How does a small protein grip a surface that mixes greasy and polar chemistry? The site here, on a family 3 extracellular solute-binding protein from Pseudoalteromonas denitrificans, offers aromatic and aliphatic side chains alongside charged groups and strand backbone. A binder must cover the nonpolar parts without leaving buried polar groups unpartnered. All structures and binding outcomes below are computed predictions, and none comes from an assay.

Target sequence: MKPWARCKLEFSSGKFNALVDGDLDIPNSLNAKHGPISWVILFWVHEKSSYQKYLGYSQFDNKNIGYVRGYAYPKEFLDYRRYYHKVDVTNDLKGLEMLDKGRFDAFLGDLVNNDQLVKEKNLNVRALAPVVEHSYLTLSFSESLPDQHHKFETALNQMYQDGSIDFFYKKYLGITYKKFIKKYVEK

Starting minibinder sequence: MTEEESKKKVEEFLKATKEFNPILMTGIMAGALYRIEDDNEKLIVYKDGKKIIEFNMEEIEYALKKMKQ

In silico complex, binder last:
């Protein structure tokens, strides 16, 4: 449910050099293989719950599970049928508020933006590591710009090596890239 | 657009942008594009399929400077 069709058309016609928030289905595009930005979906639980780690979808069998309508969830989650109720909500804040009030036993949602919402709204919920799904948000380049794509990959690798990625993660997320991956992405 | 208007555009974006880590994405991509040193590059930031803003290389350099403060 993302209105990317117009942007993809203008990118494919050469009006833009690069596209952020890349959907890898862009025609005539080259994508970076290693993106520094993680798109992370995981389960949220009430702060007082006994859950310590995410162990798989069946961990919540016979429970009430919330999720956001229209998000790109893994097919396995969408097809999973052993929950007592699997109920969509309109946005992340609604899901987190319902989880805080005990309407869900767990809520499958975004990590980074929801951490901000939880703090701003003082909700008694917490993210349950590790992630359910991890993917990269990166730049997409026109196939007509292979030199720019290669230069970008080289520059990004330099940013990993010189600590720039860790710096931005620490400054804006409060955690270095290395620690973020170890805490949430590694099992 | 004047240099002052461009700097204000960057500053307002950095101040206003907090969702889905577009500011983190912008900072990392700006750092990478700056290392390329190609004056013809542009950075276009999208959120939920909507174009939020477009930066030229001078604006990318300024954004990176502000984000590293």
């Amino acid at each position: 449910m993302k209105p990317w069709a117009r942007c993809k058309l203008e990118f494919s016609s050469g009006k833009f050099n690069a596209l952020v928030d890349g959907d890898l289905d862009i025609p005539n595009s080259l994508n970076a293989k290693h993106g520094p930005i993680s798109w992370v979906i995981l389960f949220w639980v009430h702060e007082k719950s006994s859950y310590q780690k995410y162990l798989g979808y069946s961990q919540f069998d016979n429970k009430n599970i919330g999720y956001v309508r229209g998000y790109a969830y893994p097919k396995e989650f969408l097809d999973y049928r052993r929950y007592y109720h699997k109920v969509d909500v309109t946005n992340d804040l609604k899901g987190l508020e319902m989880l805080d009030k005990g309407r869900f036993d767990a809520f499958l949602g975004d990590l980074v933006n929801n951490d901000q919402l939880v703090k701003e709204k003082n909700l008694n919920v917490r993210a349950l590591a590790p992630v359910v799904e991890h993917s990269y948000l990166t730049l997409s380049f026109s196939e007509s710009l292979p030199d720019q794509h290669h230069k970008f990959e080289t520059a990004l690798n330099q940013m990993y090596q010189d600590g720039s990625i860790d710096f931005f993660y620490k400054k804006y997320l409060g955690i270095t890239y290395k620690k973020f991956i170890k805490k949430y992405v590694e099992k | 657009m004047t240099e002052e208007e461009s700097k204000k555009k960057v500053e307002e974006f950095l101040k206003a942008t907090k969702e889905f880590n577009p500011i983190l994405m912008t900072g990392i991509m700006a750092g990478a594009l700056y290392r390329i040193e190609d004056d013809n590059e542009k950075l276009i930031v999208y959120k939920d399929g909507k174009k939020i803003i477009e930066f030229n290389m001078e604006e990318i350099e300024y954004a990176l400077k502000k984000m590293k403060q």

Each round alters the binder and compares it with the baseline, the best design so far.

What does Phe20Met do in the binder's second helix?

Prediction: The variant is about as likely to bind, by the model, and the baseline stays. Phe20 makes a backbone hydrogen bond to target Asn113, whereas Met20 packs against target Tyr172. Binder Asn21 gains a hydrogen bond to the backbone of target Ser38, so the changes may cancel.

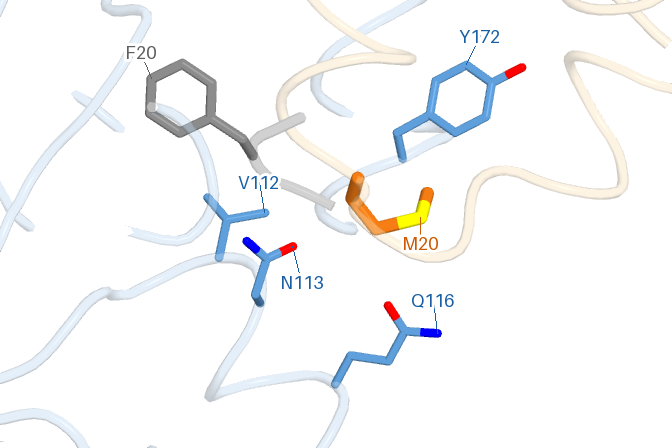
Phe20Met near target Val112, Asn113, Gln116 and Tyr172, with the old side chain gray, the new one orange and target residues blue. Each close-up shows one of several predicted models, with close polar atoms joined by dashes; the text goes by what most predictions agree on, which may be fewer bonds.

What follows from Leu24Ser, one turn along?

Prediction: A weaker binder is expected. Leu24 nestles against target Ile37, Phe168, Tyr169 and Leu173, while the serine variant cannot be placed with confidence. A small hydroxyl side chain probably leaves this greasy patch poorly covered.

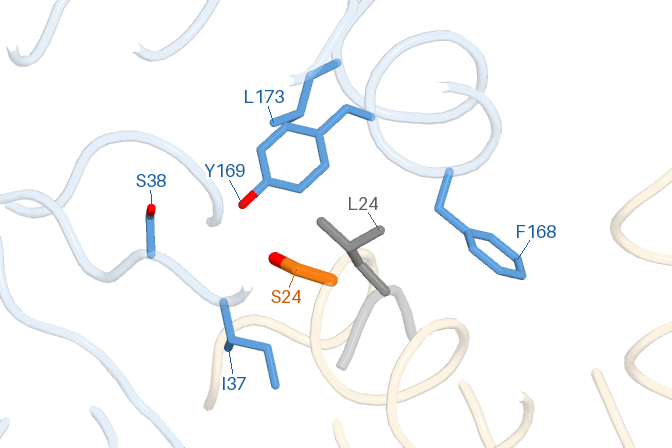
Leu24Ser with target Ile37, Phe168, Tyr169 and Leu173.

How does Met29Phe/Asp38Leu/Gly49Leu compare?

Prediction: By the model, it is less likely to bind. Met29, in the second helix, contacts target Pro36, Leu139 and Phe152, while the two loop residues only graze the target. No reliable pose emerges. A rigid ring may fit worse than flexible methionine, but any of the three substitutions could be responsible.

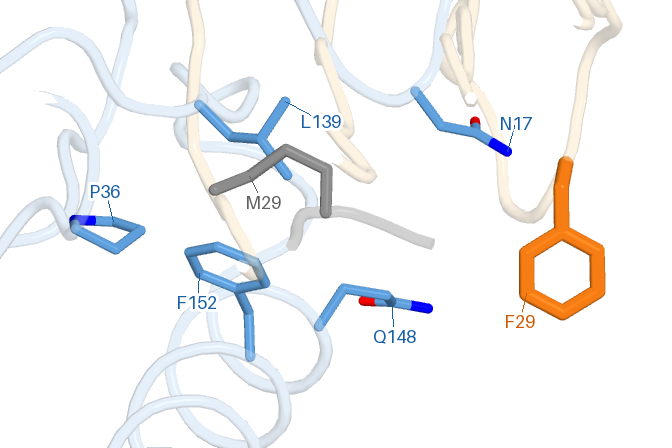
Met29Phe superposed on the baseline pose, with target Pro36, Leu139 and Phe152.

What about Met25Glu/Asp38Gly/Met67Val?

Prediction: This combination is expected to bind more weakly. Met25 lies against target Val20, Ile37 and Leu137, and Met67, in the third helix, against target Phe168 and Tyr172. The variant's placement is uncertain. Charge among nonpolar neighbors at position 25 is a plausible cost, though it is not tested alone.

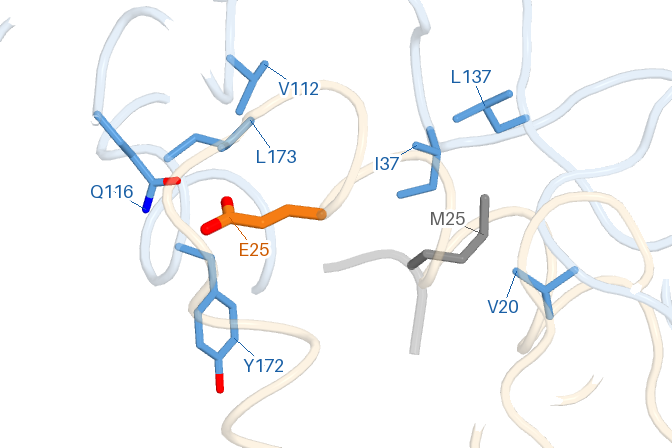
Met25Glu superposed on the baseline pose, with target Val20, Ile37 and Leu137.

How does Asn21Ile fare, early in the second helix?

Prediction: The model makes binding less likely. Asn21 hydrogen-bonds through its backbone to target Asn113, and the variant has no dependable pose. Isoleucine retains that backbone, so the cause may be its branched shape or the missing side-chain amide.

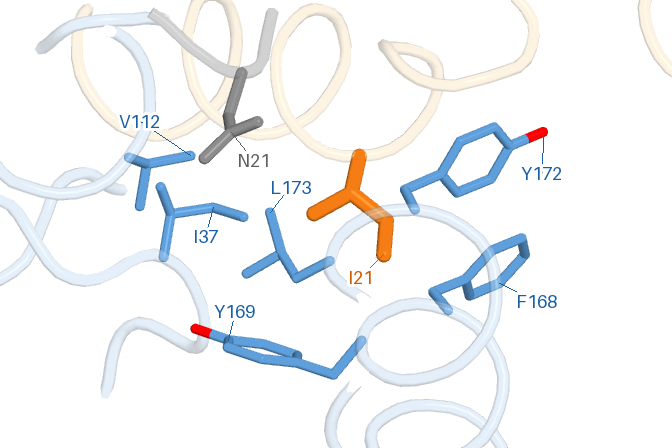
Asn21Ile superposed on the baseline pose, with target Ile37, Val112 and Tyr172.

What happens with Ile36Val, at that helix's other end?

Prediction: Expected binding is essentially unchanged, and the baseline stays. Ile36 rests on target Lys151 and Phe152. Valine is similar but one carbon shorter, which may be tolerable, although its uncertain pose leaves those contacts in doubt.

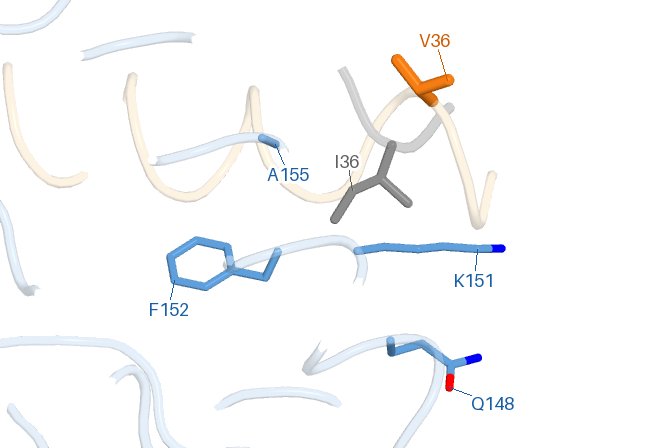
Ile36Val superposed on the baseline pose, with target Lys151, Phe152 and Ala155.

What does Leu64Tyr do in the third helix?

Prediction: The design is more likely to bind, by the model, and becomes the baseline. Both side chains pack against target Phe168, but tyrosine may offer that ring a broader partner. The pose also shifts: binder Phe20 gains target Val112 and Leu173, and binder Lys68 reaches Phe168, while binder Leu24 loses Leu173.

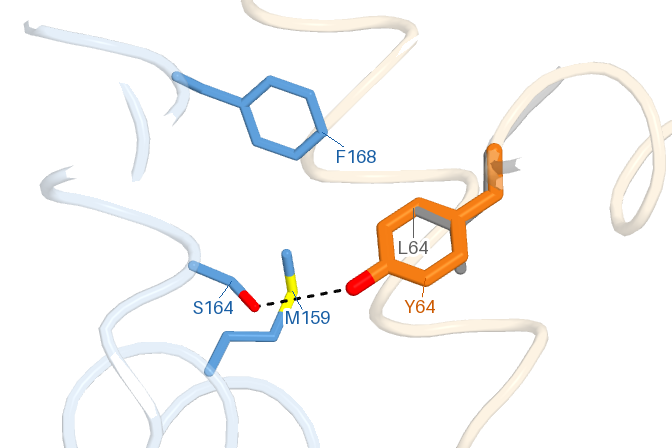
Leu64Tyr with target Met159, Ser164 and Phe168.

What is the effect of Gly27Leu, midway along the second helix?

Prediction: It is expected to be a weaker binder. Gly27 only brushes target Met159 and Phe168, whereas leucine packs against Phe168 and Tyr172. Despite some gains elsewhere, binder Leu24 and Met25 both lose target Ile37. Added bulk may prevent the helix from seating as before.

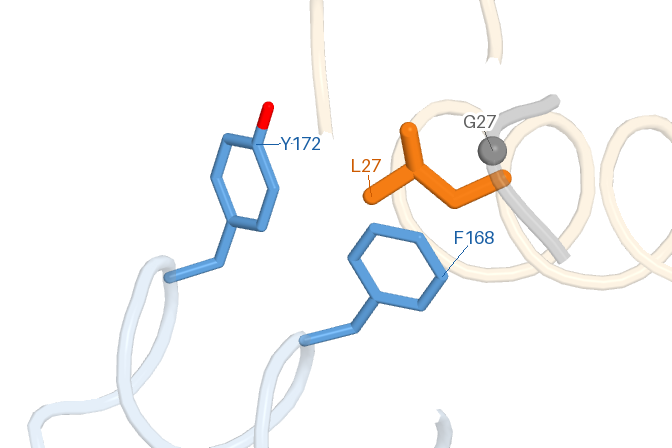
Gly27Leu with target Phe168 and Tyr172.

How does Leu24Phe compare?

Prediction: Binding becomes less likely, by the model. The ring keeps target Phe168 and Tyr169 but trades Ile37 for Tyr172. Binder Phe20 loses its hydrogen bond to target Asn113, and binder Ile28 and Met29 lose some packing. Taken with the serine result, this suggests that position 24 needs both nonpolar character and a leucine-like size.

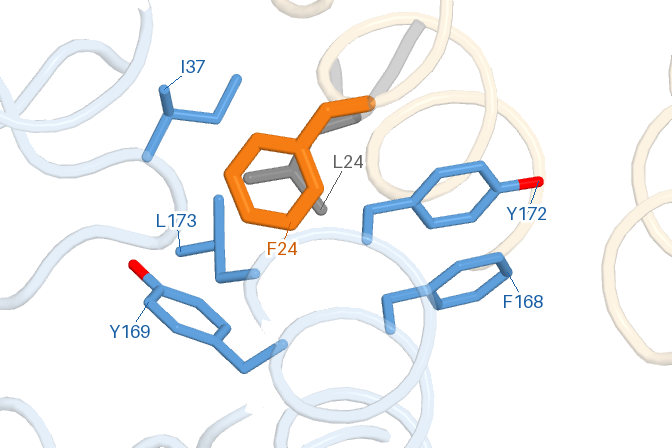
Leu24Phe with target Ile37, Phe168, Tyr169 and Tyr172.

What comes of Ile28Phe, a turn farther on?

Prediction: Expect a weaker binder. Ile28 sits against target Pro36, Met159 and Ile165, but phenylalanine finds no lasting contact. The binder shifts, and its Ile23 and Leu24 lose target Tyr172 and Ile37, respectively. The ring is probably too large for this space.

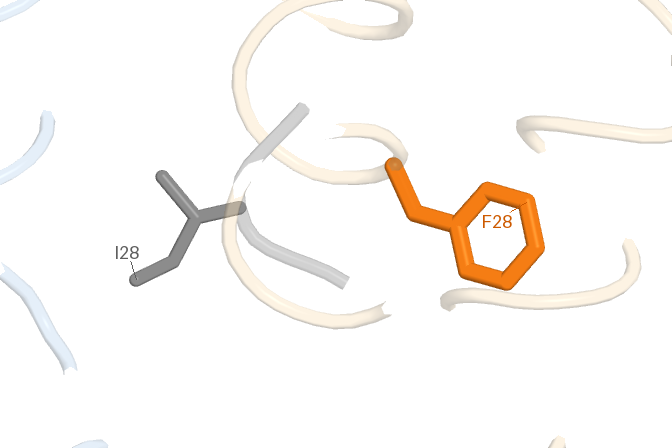
Ile28Phe with the old binder laid onto the new pose and no target residue near enough to draw.

How does Asn21Glu/Arg35Thr/Asp38Tyr fare?

Prediction: By the model, this variant is far less likely to bind. Arg35, in the second helix, packs against target Ala155 and Met159, forms a salt bridge with Asp162 and hydrogen-bonds to Ser164. Threonine lacks that reach and charge. Asn21 and Asp38 make only glancing contacts, yet cannot be excluded as causes, and no trustworthy pose is found.

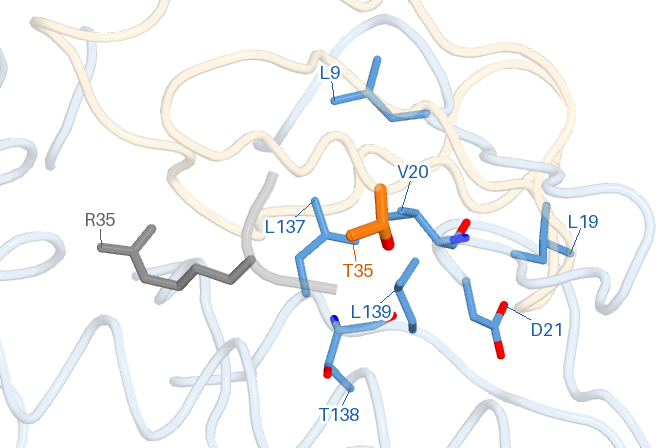
Arg35Thr superposed on the baseline pose, with target Leu9, Val20, Leu137 and Leu139.

What does Phe20Glu/Gly27Leu/Met67Ile do?

Prediction: A much weaker binder is expected. Phe20 now lies among target Val112, Gln116, Tyr172 and Leu173, a largely nonpolar setting that probably suits glutamate poorly. Gly27Leu is already unfavorable alone, and isoleucine may not reproduce Met67's packing on target Phe168 and Tyr172. The pose is too uncertain to separate these effects.

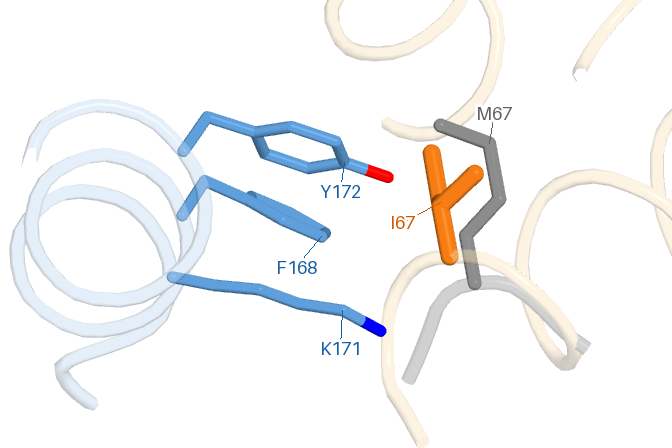
Met67Ile with target Phe168, Lys171 and Tyr172.

What does Phe20Ile/Glu41Phe/Met67Leu do?

Prediction: The design is far more likely to bind, by the model, and becomes the baseline. Ile20 keeps phenylalanine's partners and adds a backbone hydrogen bond to target Gln116. On the binder's first strand, Glu41 touches target Ser13, whereas Phe41 packs against target Leu9 and Gln148, plausibly burying more nonpolar surface. Leu67 gives up methionine's packing, and its backbone hydrogen bond moves from target Lys171 to Tyr172.

The pose shifts too. Binder Asn21 bonds to the backbone of target Ser38, binder Pro22 meets target Trp4, and binder Leu24 gains Tyr172 while losing Ile37. No single substitution can take the credit.

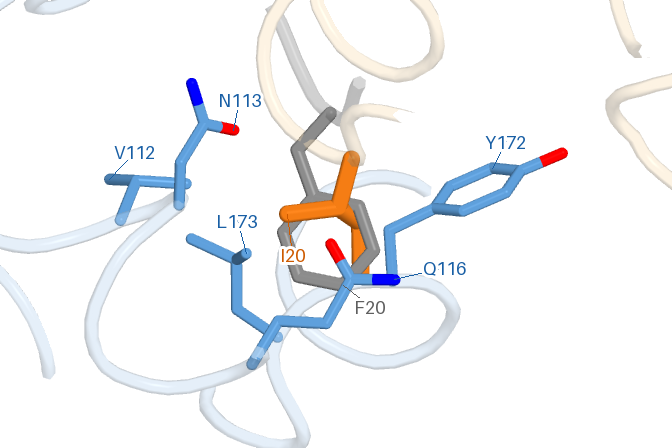
Phe20Ile with target Val112, Asn113, Gln116, Tyr172 and Leu173.

What about Gly27Glu/Arg35Trp/Lys42Ile?

Prediction: Expected binding is much weaker. Glutamate brings bulk and charge to a position beside target Phe168, and tryptophan cannot replace Arg35's salt bridge with target Asp162. Lys42, on the first strand, pairs backbone to backbone with target Glu10, which isoleucine could in principle still do. With no credible pose, the cause remains unresolved.

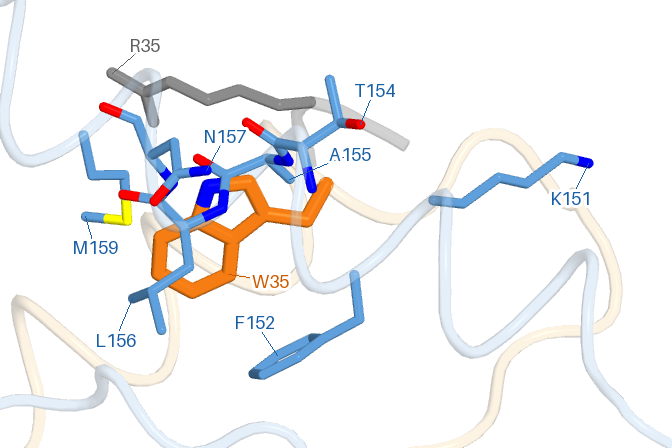
Arg35Trp superposed on the baseline pose, with target Lys151, Phe152, Ala155 and Met159.

How does Lys68Trp fare, at the end of the third helix?

Prediction: The model finds it less likely to bind. Lysine contacts target Phe167, and tryptophan adds Ser164 and Phe168. However, binder Ile20 loses its bond to target Gln116, and binder Pro22 and Leu24 lose target Trp4 and Tyr172, respectively. The local gain seems to come at the second helix's expense.

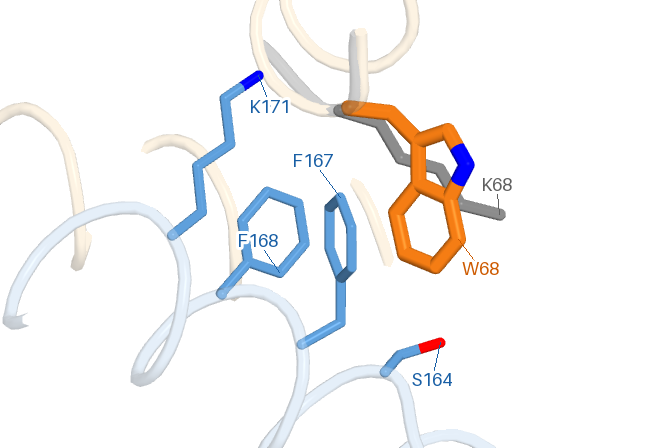
Lys68Trp with target Ser164, Phe167, Phe168 and Lys171.

What follows from Ile23Phe in the second helix?

Prediction: This is expected to be a far weaker binder. Either side chain packs against target Tyr172, but binder Asn21 loses its hydrogen bonds to target Ser38 and Asn113, and binder Glu19 loses contact with Asn113. The larger ring may displace the start of the helix.

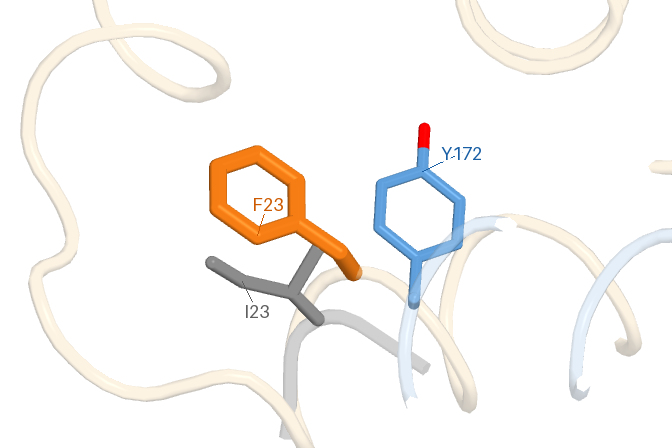
Ile23Phe with target Tyr172.

The best design overall carries Phe20Ile/Glu41Phe/Leu64Tyr/Met67Leu. It is expected to bind far more strongly than the starting design, and its interface is modelled with confidence.

Final sequence: MTEEESKKKVEEFLKATKEINPILMTGIMAGALYRIEDDNFKLIVYKDGKKIIEFNMEEIEYAYKKLKQ

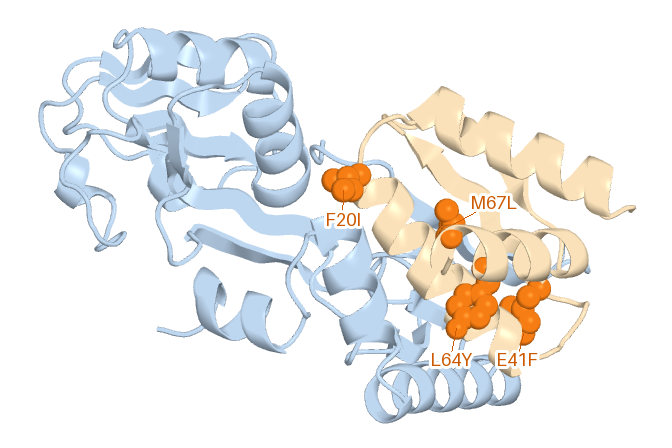
The final complex, with the target pale blue, the binder pale orange and the side chains that differ from the start as orange spheres.

What does this target want? The predictions favor a second helix with medium-sized nonpolar side chains: Ile20, Ile23, Leu24 and Ile28 along the target patch containing Phe168, Tyr169, Tyr172 and Leu173, with Met25 and Met29 near target Leu137. They favor glycine at binder position 27, hydrogen-bonding Asn21, and Tyr64 against target Phe168. Arg35 opposite target Asp162 looks worth keeping, although it is only ever replaced in combinations. The binder's first strand pairs with the backbone of target Arg6, Lys8 and Glu10, and its Phe41, favored together with Ile20 and Leu67, covers target Leu9.

The predictions argue against phenylalanine at binder positions 23, 24 and 28, tryptophan at 68, serine at 24 and, more tentatively, negative charge at 20, 25 or 27. Extra contacts at one position are worth little if they unseat the rest of the interface.